The starting design was a 113-residue nanobody set against a putative 2'-deoxynucleoside 5'-phosphate N-hydrolase 1 from Bacillaceae.

Target sequence: MKIYFAGSIRGGRQDVDRYQELITLLKSYGEVLTEHVGDYSLSVAGQHQLDDVFIHDRDLEWLNSSDLIVAETSVPSLGVGYEIANAEFAGIPIFVLHRKGTNQISAMIHGSKNIEFHEYSTLDEAKELLKNRLEGHKVGQK

Starting nanobody: QVQLQESGGGLVQAGGSLRLSCAASGNTFDIRRLGWYRQAPGKEREFVAAININGYTRYADSVKGRFTISRDNAKNTVYLQMNSLKPEDTAVYYCASGAGEYWGQGTQVTVSS

Predicted complex (target, then binder):
């Protein structure tokens, strides 16, 4: 199973730590394709050193080669929104995690019938939502 | 609502070839990514191959180089060309859409020694 993880690169240390916990969990279910490597130093500075065409083409290639996108939308990001829209067009299953009390998620994401959307309060809750999704969709059991 | 209709299964000798077809209709999102799964008796259903509307493909390691998935977007039809078939490829082959929420009735593929 290949999983694309999308999250904002402009979040703070708490968001980076949260992303890494989610990515570690996802790696127990398959290969994870993501820009997030768990190093805070790869945030804004790392993005500045890479060519925009390269990042765009690589990330779309990763996305199109995936079986599932998991998007963390708690920190607003045009890039995450773009990735979600491309996944929807490509027909790739979309699972969104959004932390309660941060901001109101865009109606363009929340209103889509093709997006599995979940709010969460704690990291443990987000992990349980992912486990339920990934274990509940075992094809051989249906 | 999604409907998936498989065809092209049958009996073939080892080393032979078969071509499976899956005609898909229904919700446009759910048919943008289509794939094949298979289930042998007493085993769990396993992933074989998938293709999205943009032409990107995925294959299980056990079939890479022997099987080719393709699609005709105008007909919403997906094909699985199976070459160099082995007895261990014997299974019921299912067409599936989305995250595997919709699947067809299956078509039997039997590979004899």
């Amino acid at each position: 199973m290949k999983i694309y993880f999308a999250g904002s690169i402009r979040g703070g240390r708490q968001d980076v730590d949260r992303y890494q916990e989610l990515i570690t969990l996802l790696k127990s279910y398959g290969e994870v394709l993501t820009e997030h490597v768990g190093d805070y130093s790869l945030s804004v500075a790392g993005q500045h050193q890479l060519d925009d065409v390269f990042i765009h083409d690589r990330d779309l290639e990763w996305l199109n080669s995936s079986d599932l996108i998991v998007a963390e939308t708690s920190v607003p990001s045009l890039g995450v929104g773009y990735e979600i829209a491309n996944a929807e067009f490509a027909g790739i299953p979309i699972f969104v995690l959004h932390r309660k009390g941060t901001n109101q998620i865009s109606a363009m994401i929340h209103g889509s019938k093709n997006i599995e959307f979940h709010e969460y309060s704690t990291l443990d809750e987000a992990k349980e939502l992912l486990k339920n999704r990934l274990e509940g969709h075992k094809v051989g059991q249906k | 609502q999604v409907q998936l209709q498989e065809s092209g299964g049958g009996l073939v000798q080892a080393g032979g070839s078969l071509r499976l077809s899956c005609a898909a209709s229904g919700n446009t999102f759910d048919i943008r990514r289509l794939g094949w799964y298979r289930q042998a008796p007493g085993k769990e259903r396993e992933f074989v191959a998938a293709i999205n509307i943009n032409g990107y493909t995925r294959y299980a390691d056990s079939v890479k180089g022997r099987f080719t998935i393709s699609r005709d977007n105008a007909k919403n039809t997906v094909y699985l060309q199976m070459n160099s078939l082995k007895p261990e490829d014997t299974a019921v082959y299912y067409c599936a859409s989305g995250a595997g929420e919709y699947w067809g009735q299956g078509t039997q593929v039997t590979v004899s020694s």

Residues are numbered sequentially along each chain, not by an antibody scheme. Every structure and outcome here was computed, and none was measured in a laboratory.

The nanobody's CDR1 lay over a helix end and the adjoining loop, from target Glu88 to Gly91. CDR2 met the helix bearing target Glu61 and Asn64, while the nanobody's Arg33 and Arg58 both formed salt bridges to target Asp67. CDR3 rested on target Pro93, and the framework touched the target's C-terminal tail.

Round 1 combined Phe29→Tyr, Ile53→Met and Asn54→Leu. Phe29 had packed against target Glu88, Gly91 and Asn114, Ile53 had touched target Ala90, and Asn54 had hydrogen-bonded to target Asn64. Predicted affinity was compromised, and the starting design remained the current lead. The variant could not be placed reliably. Leucine cannot make the asparagine's side-chain hydrogen bond, but any of the three mutations could have been responsible.

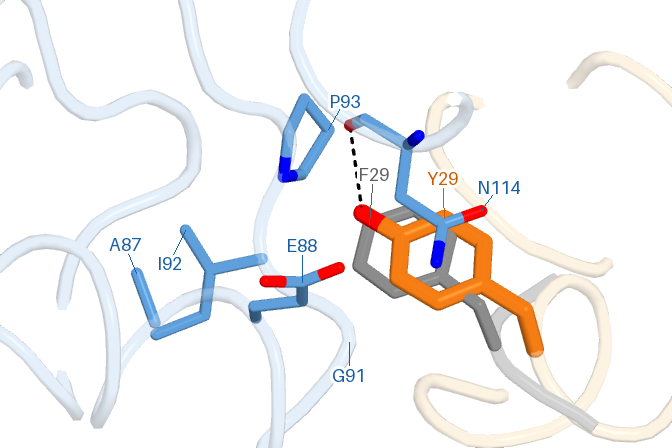
Phe29→Tyr near target Glu88, Gly91 and Asn114, with the old side chain gray, the new one orange and target residues blue. The close-ups each come from a single predicted structure, whose polar contacts are dashed; a bond that most other predictions lack is treated as absent in the text.

Round 2 joined Phe29→Tyr and Asn54→Leu to Glu101→Leu, at a CDR3 position with no lasting target contact. With these mutations, the nanobody was predicted to bind worse than the current lead. Its position was again uncertain. Keeping Ile53 had not rescued the design, which cast suspicion on the two shared mutations without separating them.

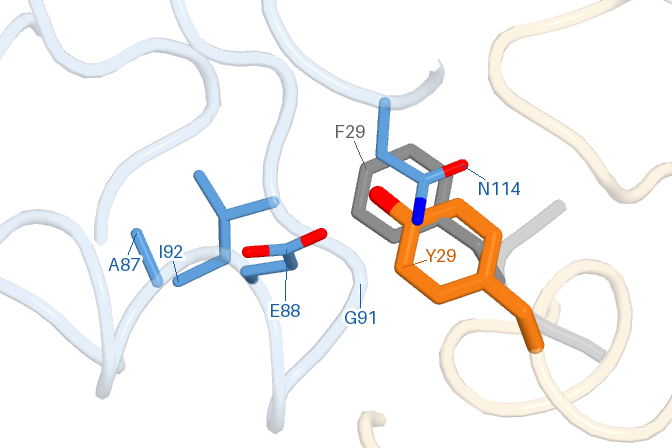
Phe29→Tyr beside target Ala87, Glu88, Gly91, Ile92 and Asn114.

Round 3 tested Tyr56→Ile alone, replacing a CDR2 ring that lay against target Glu61 and Asn64. The variant was predicted to bind far more weakly than the current lead. No dependable binding mode emerged. A short, branched hydrocarbon probably lacked both the reach and the polar tip to suit this hydrophilic helix face.

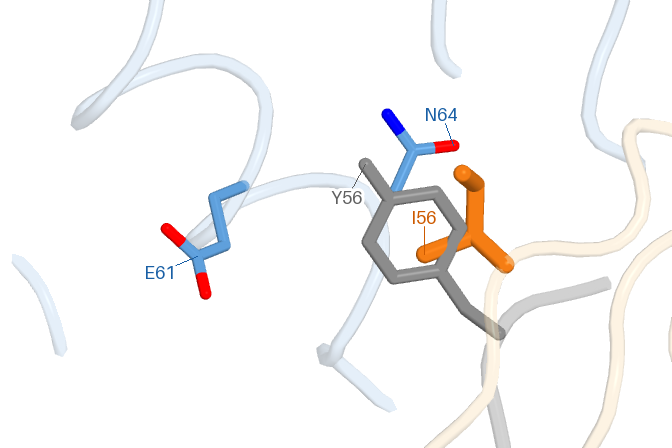
Tyr56→Ile with target Glu61 and Asn64.

Round 4 made Arg32→Gly in CDR1. The arginine had hydrogen-bonded to the backbone of target Glu88 and Phe89 and pressed against target Phe89, Ala90 and Gly91. Compared with the current lead, the mutation was predicted to enhance affinity, and it was carried forward. Gly32 only grazed target Ala90 and Gly91, but the nanobody's Phe29 gained contact with target Ile92. Removing the side chain may have let CDR1 settle more comfortably, outweighing the lost hydrogen bonds.

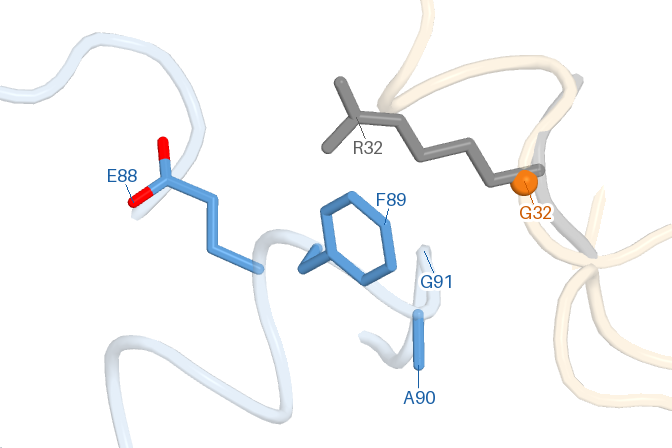
Arg32→Gly beside target Glu88, Phe89, Ala90 and Gly91.

Round 5 introduced Phe29→Leu, Asn52→Asp and Tyr102→Arg. Phe29 now reached target Ile92 as well as its earlier partners, Asn52 hydrogen-bonded to the backbone and side chain of target Asn64, and Tyr102 had no regular partner. In the prediction, the combination seemed to hurt binding severely. No clear complex was obtained. Leucine offers less surface than phenylalanine, and aspartate lacks asparagine's side-chain hydrogen-bond donor, so either loss might have mattered.

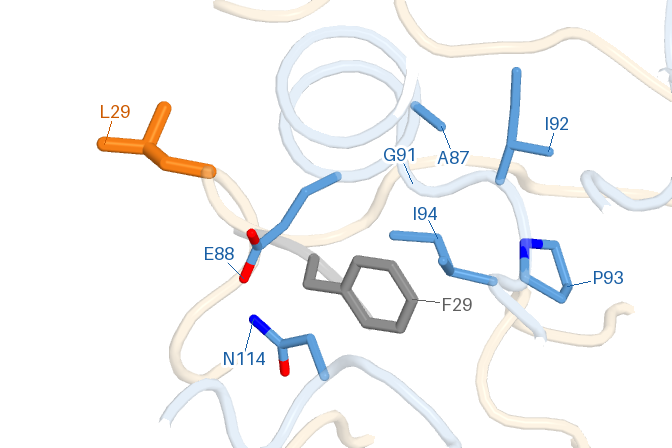
Phe29→Leu, laid onto the earlier design's pose, near target Glu88, Gly91, Ile92 and Asn114.

Round 6 brought together Tyr56→Lys, Glu101→Asp and Tyr102→Arg. Of the old residues, only Tyr56 consistently touched the target, at Glu61 and Asn64. The prediction was that binding would be improved, and all three mutations entered the current lead.

Lys56 formed a salt bridge with target Glu61 and lay along target Asn64 and Ser65. Asp101 paired with target Arg133 and touched target His137, while Arg102 found no steady partner. Elsewhere, the nanobody's Asn52 reached target Ala90, and Ile53 gained a backbone-to-backbone hydrogen bond with that alanine and contact with target Gly91. Arg58 lost its packing against target Asp67 but kept the salt bridge. The new charge pairs plausibly explained the gain, although this round could not divide the credit.

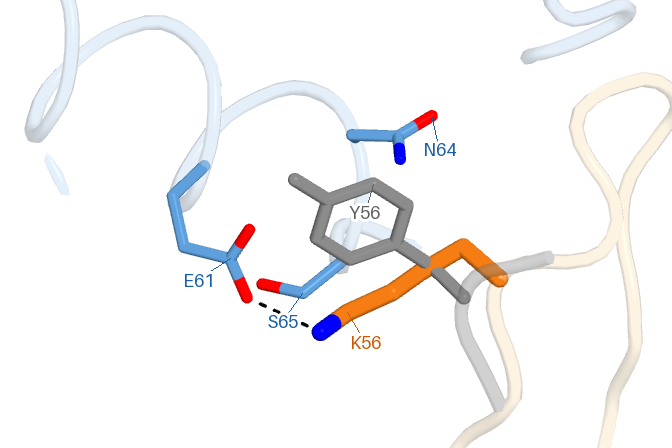
Tyr56→Lys with target Glu61, Asn64 and Ser65.

Round 7 comprised Arg33→Lys, Arg58→Gly and Gly98→Ser. Both arginines had formed salt bridges to target Asp67, with Arg33 also hydrogen-bonding to the backbone of target Ser66 and Arg58 touching target Lys2. Gly98 had brushed target Asp67 and Pro93. Predicted affinity was heavily compromised, and the variant's placement was unresolved. Deleting one partner of the aspartate while shortening the other was a likely cause, though serine might also have crowded the interface.

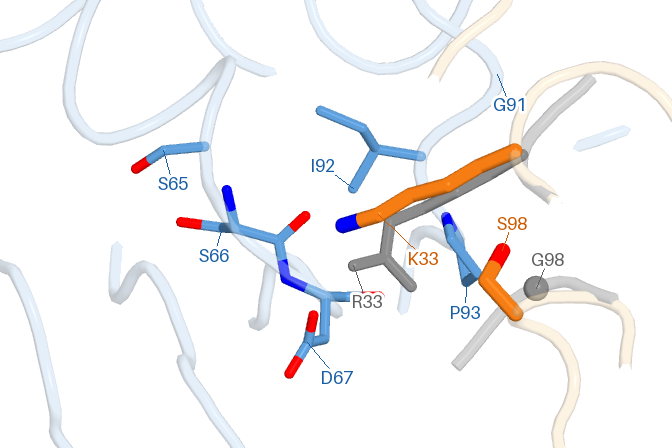
Arg33→Lys and Gly98→Ser, laid onto the earlier design's pose, near target Ser66, Asp67 and Pro93.

Round 8 combined Phe29→Tyr, Arg33→Lys and Ala99→Phe. Phe29's patch by then included target Ile94, while Arg33 engaged target Ser66 and Asp67, and Ala99 touched the same aspartate. With these mutations, the nanobody was expected to bind much worse. It had no well-defined pose. Lysine keeps arginine's charge but not its broad hydrogen-bonding group, and either new aromatic side chain might have fitted poorly.

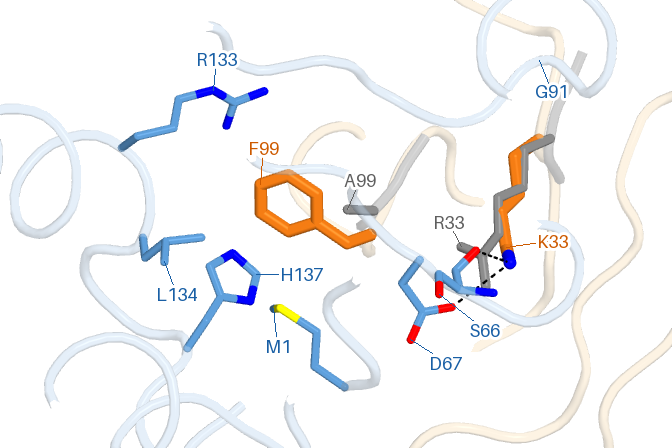
Ala99→Phe and Arg33→Lys near target Met1, Ser66, Asp67, Arg133 and His137.

Round 9 tried Gly32→Leu, where glycine sat lightly against target Ala90 and Gly91. Set against the current lead, the variant was predicted to bind far more weakly. It could not be docked with confidence. The original arginine had been accommodated here, so size alone was an incomplete explanation. Leucine perhaps restored bulk beside the target's backbone without arginine's compensating hydrogen bonds.

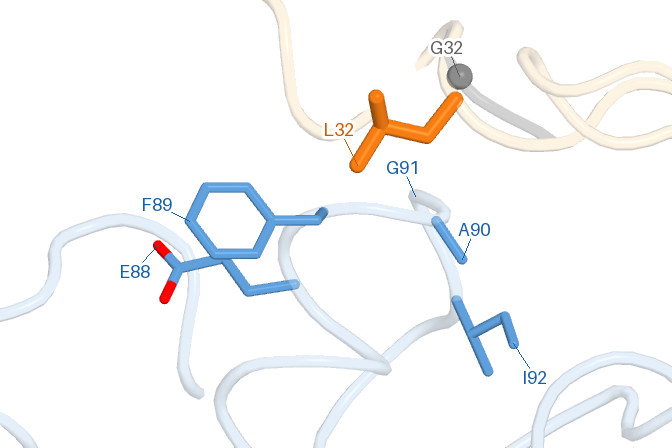
Gly32→Leu, laid onto the earlier design's pose, beside target Glu88 through Ile92.

Round 10 made Phe29→Leu, Gly32→Lys and Gly98→Ser. Phe29 had covered the patch around target Ile92, Gly32 had skimmed target Ala90 and Gly91, and Gly98 had skimmed target Asp67 and Pro93. Compared with the current lead, the set was predicted to reduce affinity sharply. No trustworthy contacts could be read from it. Shrinking the main packing residue of CDR1 while adding side chains at two close approaches may have spoiled the fit.

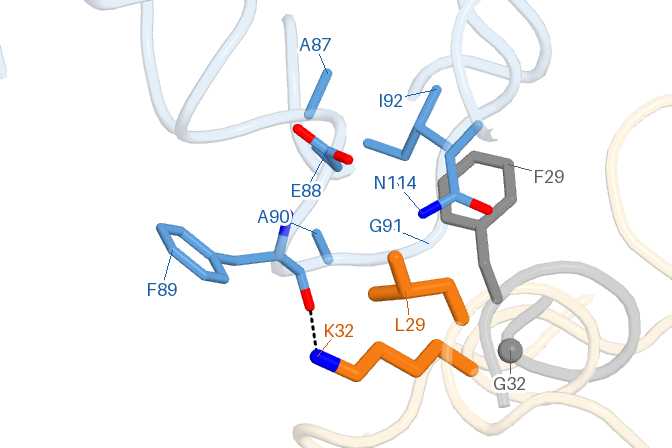
Phe29→Leu and Gly32→Lys near target Glu88, Phe89, Ala90, Gly91 and Ile92.

Round 11 was the reversion Lys56→Tyr, replacing the residue that paired with target Glu61 and touched target Asn64 and Ser65. As modelled, it seemed to hurt binding, so lysine stayed. Tyrosine still lay against target Glu61 and Asn64, but the salt bridge disappeared. So did the contacts that the nanobody's Asn52 and Ile53 had gained with target Ala90 and Gly91 in round 6. This isolated a contribution from Lys56 and suggested that its charge pair helped seat the rest of CDR2.

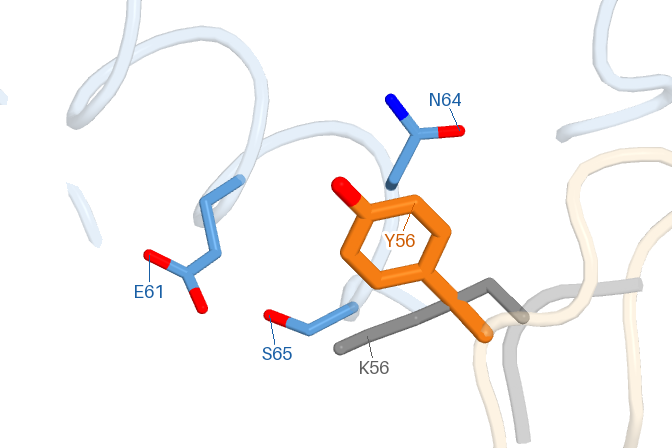
Lys56→Tyr with target Glu61, Asn64 and Ser65.

Round 12 tested Ala99→Ile in CDR3, where alanine touched only target Asp67. Binding was expected to be improved, and the variant became the current lead. Ile99 packed against target Met1, Asp67, Arg133 and His137, and its backbone hydrogen-bonded to that histidine. The nanobody's Arg58 also regained its packing against target Asp67. The larger hydrophobic side chain apparently filled space that alanine had left empty, meeting the methionine and the nonpolar parts of its polar neighbors.

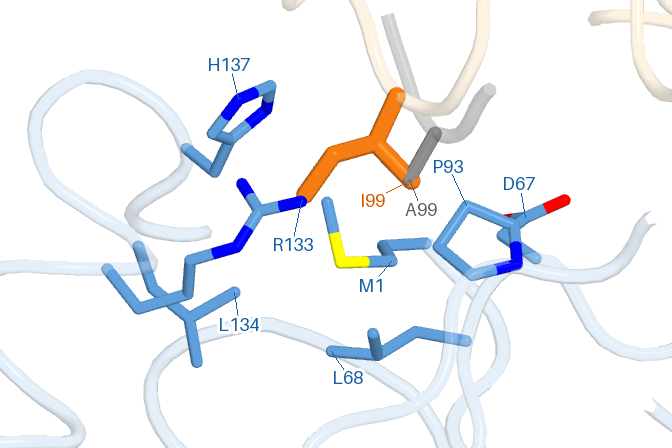
Ala99→Ile among target Met1, Asp67, Arg133 and His137.

Round 13 combined Asn52→Pro, Ile53→Val and Ile99→Met. Asn52 had hydrogen-bonded to target Asn64, Ile53 had held target Ala90 and Gly91, and Ile99 had occupied the space by target Met1 and His137. Predicted affinity was severely compromised, with no credible arrangement of the two proteins. Proline removes the amide side chain and constrains the backbone, so it may have distorted CDR2, but the other mutations could also have contributed.

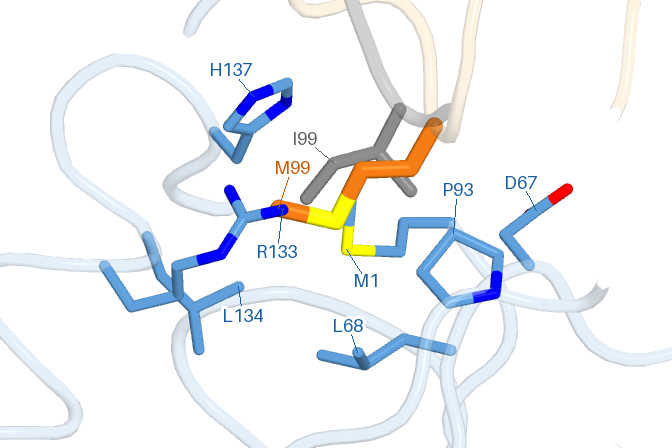
Ile99→Met near target Met1, Asp67, Arg133 and His137.

Round 14 introduced Phe29→Val, Arg33→Gln and Lys56→Arg. Phe29 had packed around target Ile92, while Arg33 and Lys56 had paired with target Asp67 and Glu61, respectively. With these mutations, the nanobody was predicted to bind far worse. Its orientation was left in doubt. Valine sacrificed most of the ring's surface and glutamine removed a charge, so the result said little about whether arginine could serve at position 56.

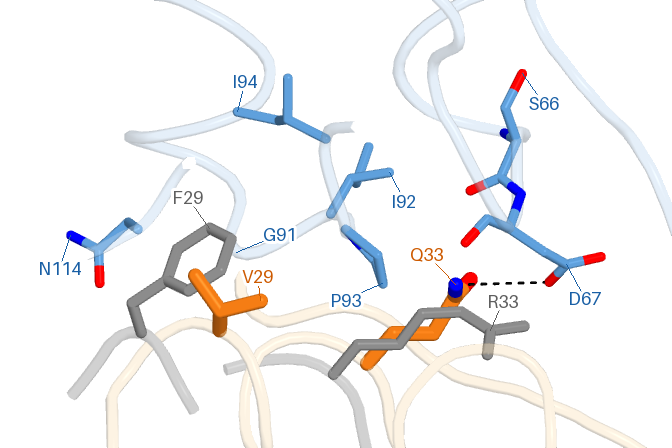
Phe29→Val and Arg33→Gln near target Asp67, Gly91, Ile92 and Asn114.

Round 15 made Arg33→Trp, Ile53→Arg and Ile99→Val. Arg33 and Ile99 had both contacted target Asp67, the latter also reaching target Met1, Arg133 and His137, and Ile53 had lain on target Ala90 and Gly91. The variant was predicted to bind much more weakly than the current lead. No convincing interface formed. A lost salt bridge and a long, charged side chain on a small nonpolar patch were both plausible causes.

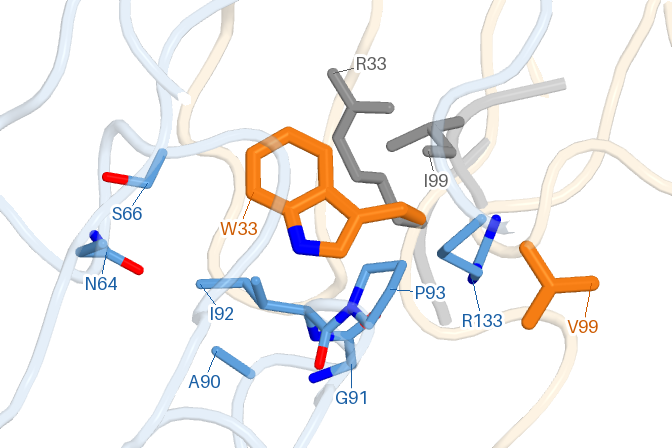
Ile99→Val and Arg33→Trp, laid onto the earlier design's pose, near target Ser66, Gly91, Pro93 and Arg133.

Round 16 tested Arg58→Glu alone. The arginine had touched target Lys2 and formed a salt bridge with target Asp67. Compared with the current lead, the mutation was predicted to reduce affinity greatly. The variant had no reliable pose. Although glutamate might in principle have paired with the lysine, the attraction to Asp67 apparently mattered more, and reversing the charge would have turned it into repulsion.

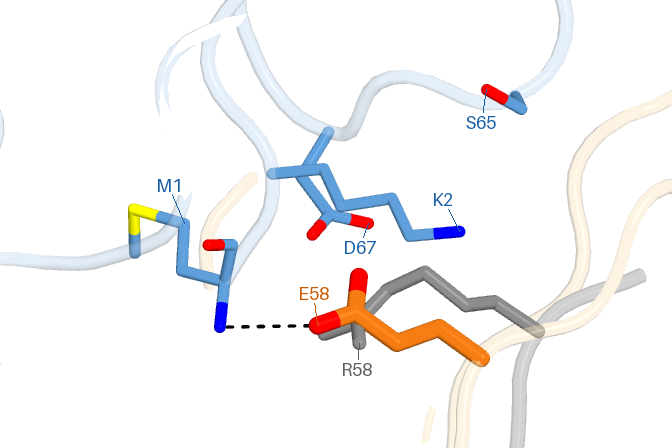
Arg58→Glu with target Met1, Lys2, Ser65 and Asp67.

Round 17 combined Gly32→Arg, Ile53→Glu and Ile99→Trp. Gly32 and Ile53 had both bordered target Ala90 and Gly91, and Ile99 had nestled among target Met1, Asp67, Arg133 and His137. In the prediction, the combination seemed to hurt binding badly, and no settled pose was found. It undid the favorable mutation of round 4, put a charge on a nonpolar contact and added a very large ring system, leaving the individual effects unknown.

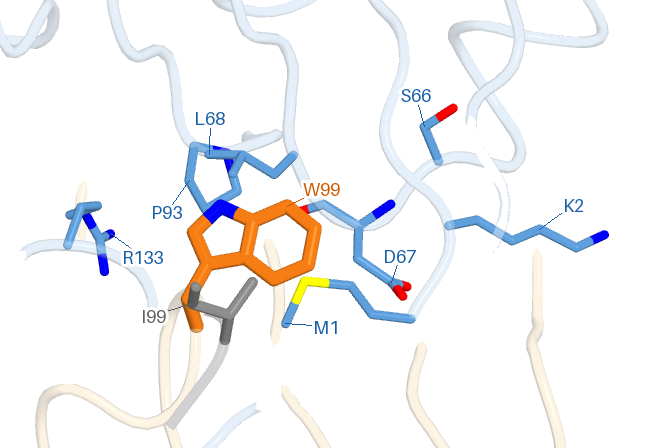
Ile99→Trp, laid onto the earlier design's pose, near target Met1, Asp67, Pro93 and Arg133.

The best design overall was the one from round 12, carrying Arg32→Gly, Tyr56→Lys, Ala99→Ile, Glu101→Asp and Tyr102→Arg. It was predicted to bind far better than the starting nanobody, though confidence in its interface was only moderate.

Final nanobody: QVQLQESGGGLVQAGGSLRLSCAASGNTFDIGRLGWYRQAPGKEREFVAAININGKTRYADSVKGRFTISRDNAKNTVYLQMNSLKPEDTAVYYCASGIGDRWGQGTQVTVSS

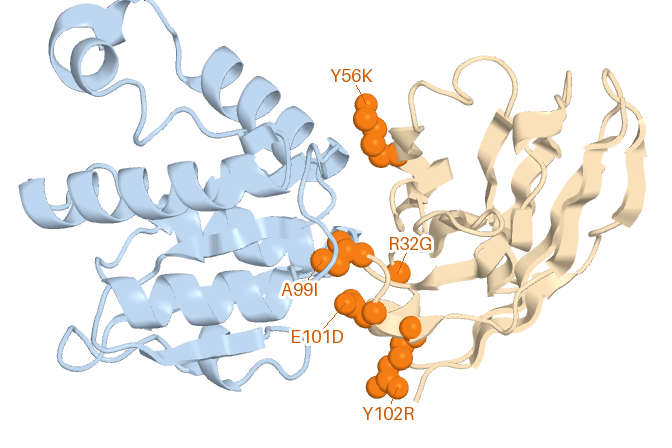
The whole final complex, with the target pale blue, the nanobody pale orange and side chains that differ from the start shown as orange spheres.

Taken together, the predictions favored matched charges and closely fitted packing. The target's acidic residues called for positive partners, with nanobody Arg33 and Arg58 at Asp67 and Lys56 at Glu61. Nanobody Asp101 complemented target Arg133, although its benefit was never isolated. The preferred packing residues were isoleucine at nanobody position 99, beside target Met1 and His137, along with the original Phe29 over target Ile92 and Ile53 against target Ala90 and Gly91. The amides of nanobody Asn52 and Asn54 suited target Asn64, and glycine was the best residue tried at position 32.

The clearest things to avoid in the nanobody, on these predictions, were leucine or a return to arginine at position 32, an uncharged residue at 56, especially isoleucine, and a negative charge at 58. Replacing Phe29, Arg33, Asn52, Ile53, Asn54, Gly98 or Ile99 was also disfavored, but only in combined mutations, so the case for keeping each was less certain.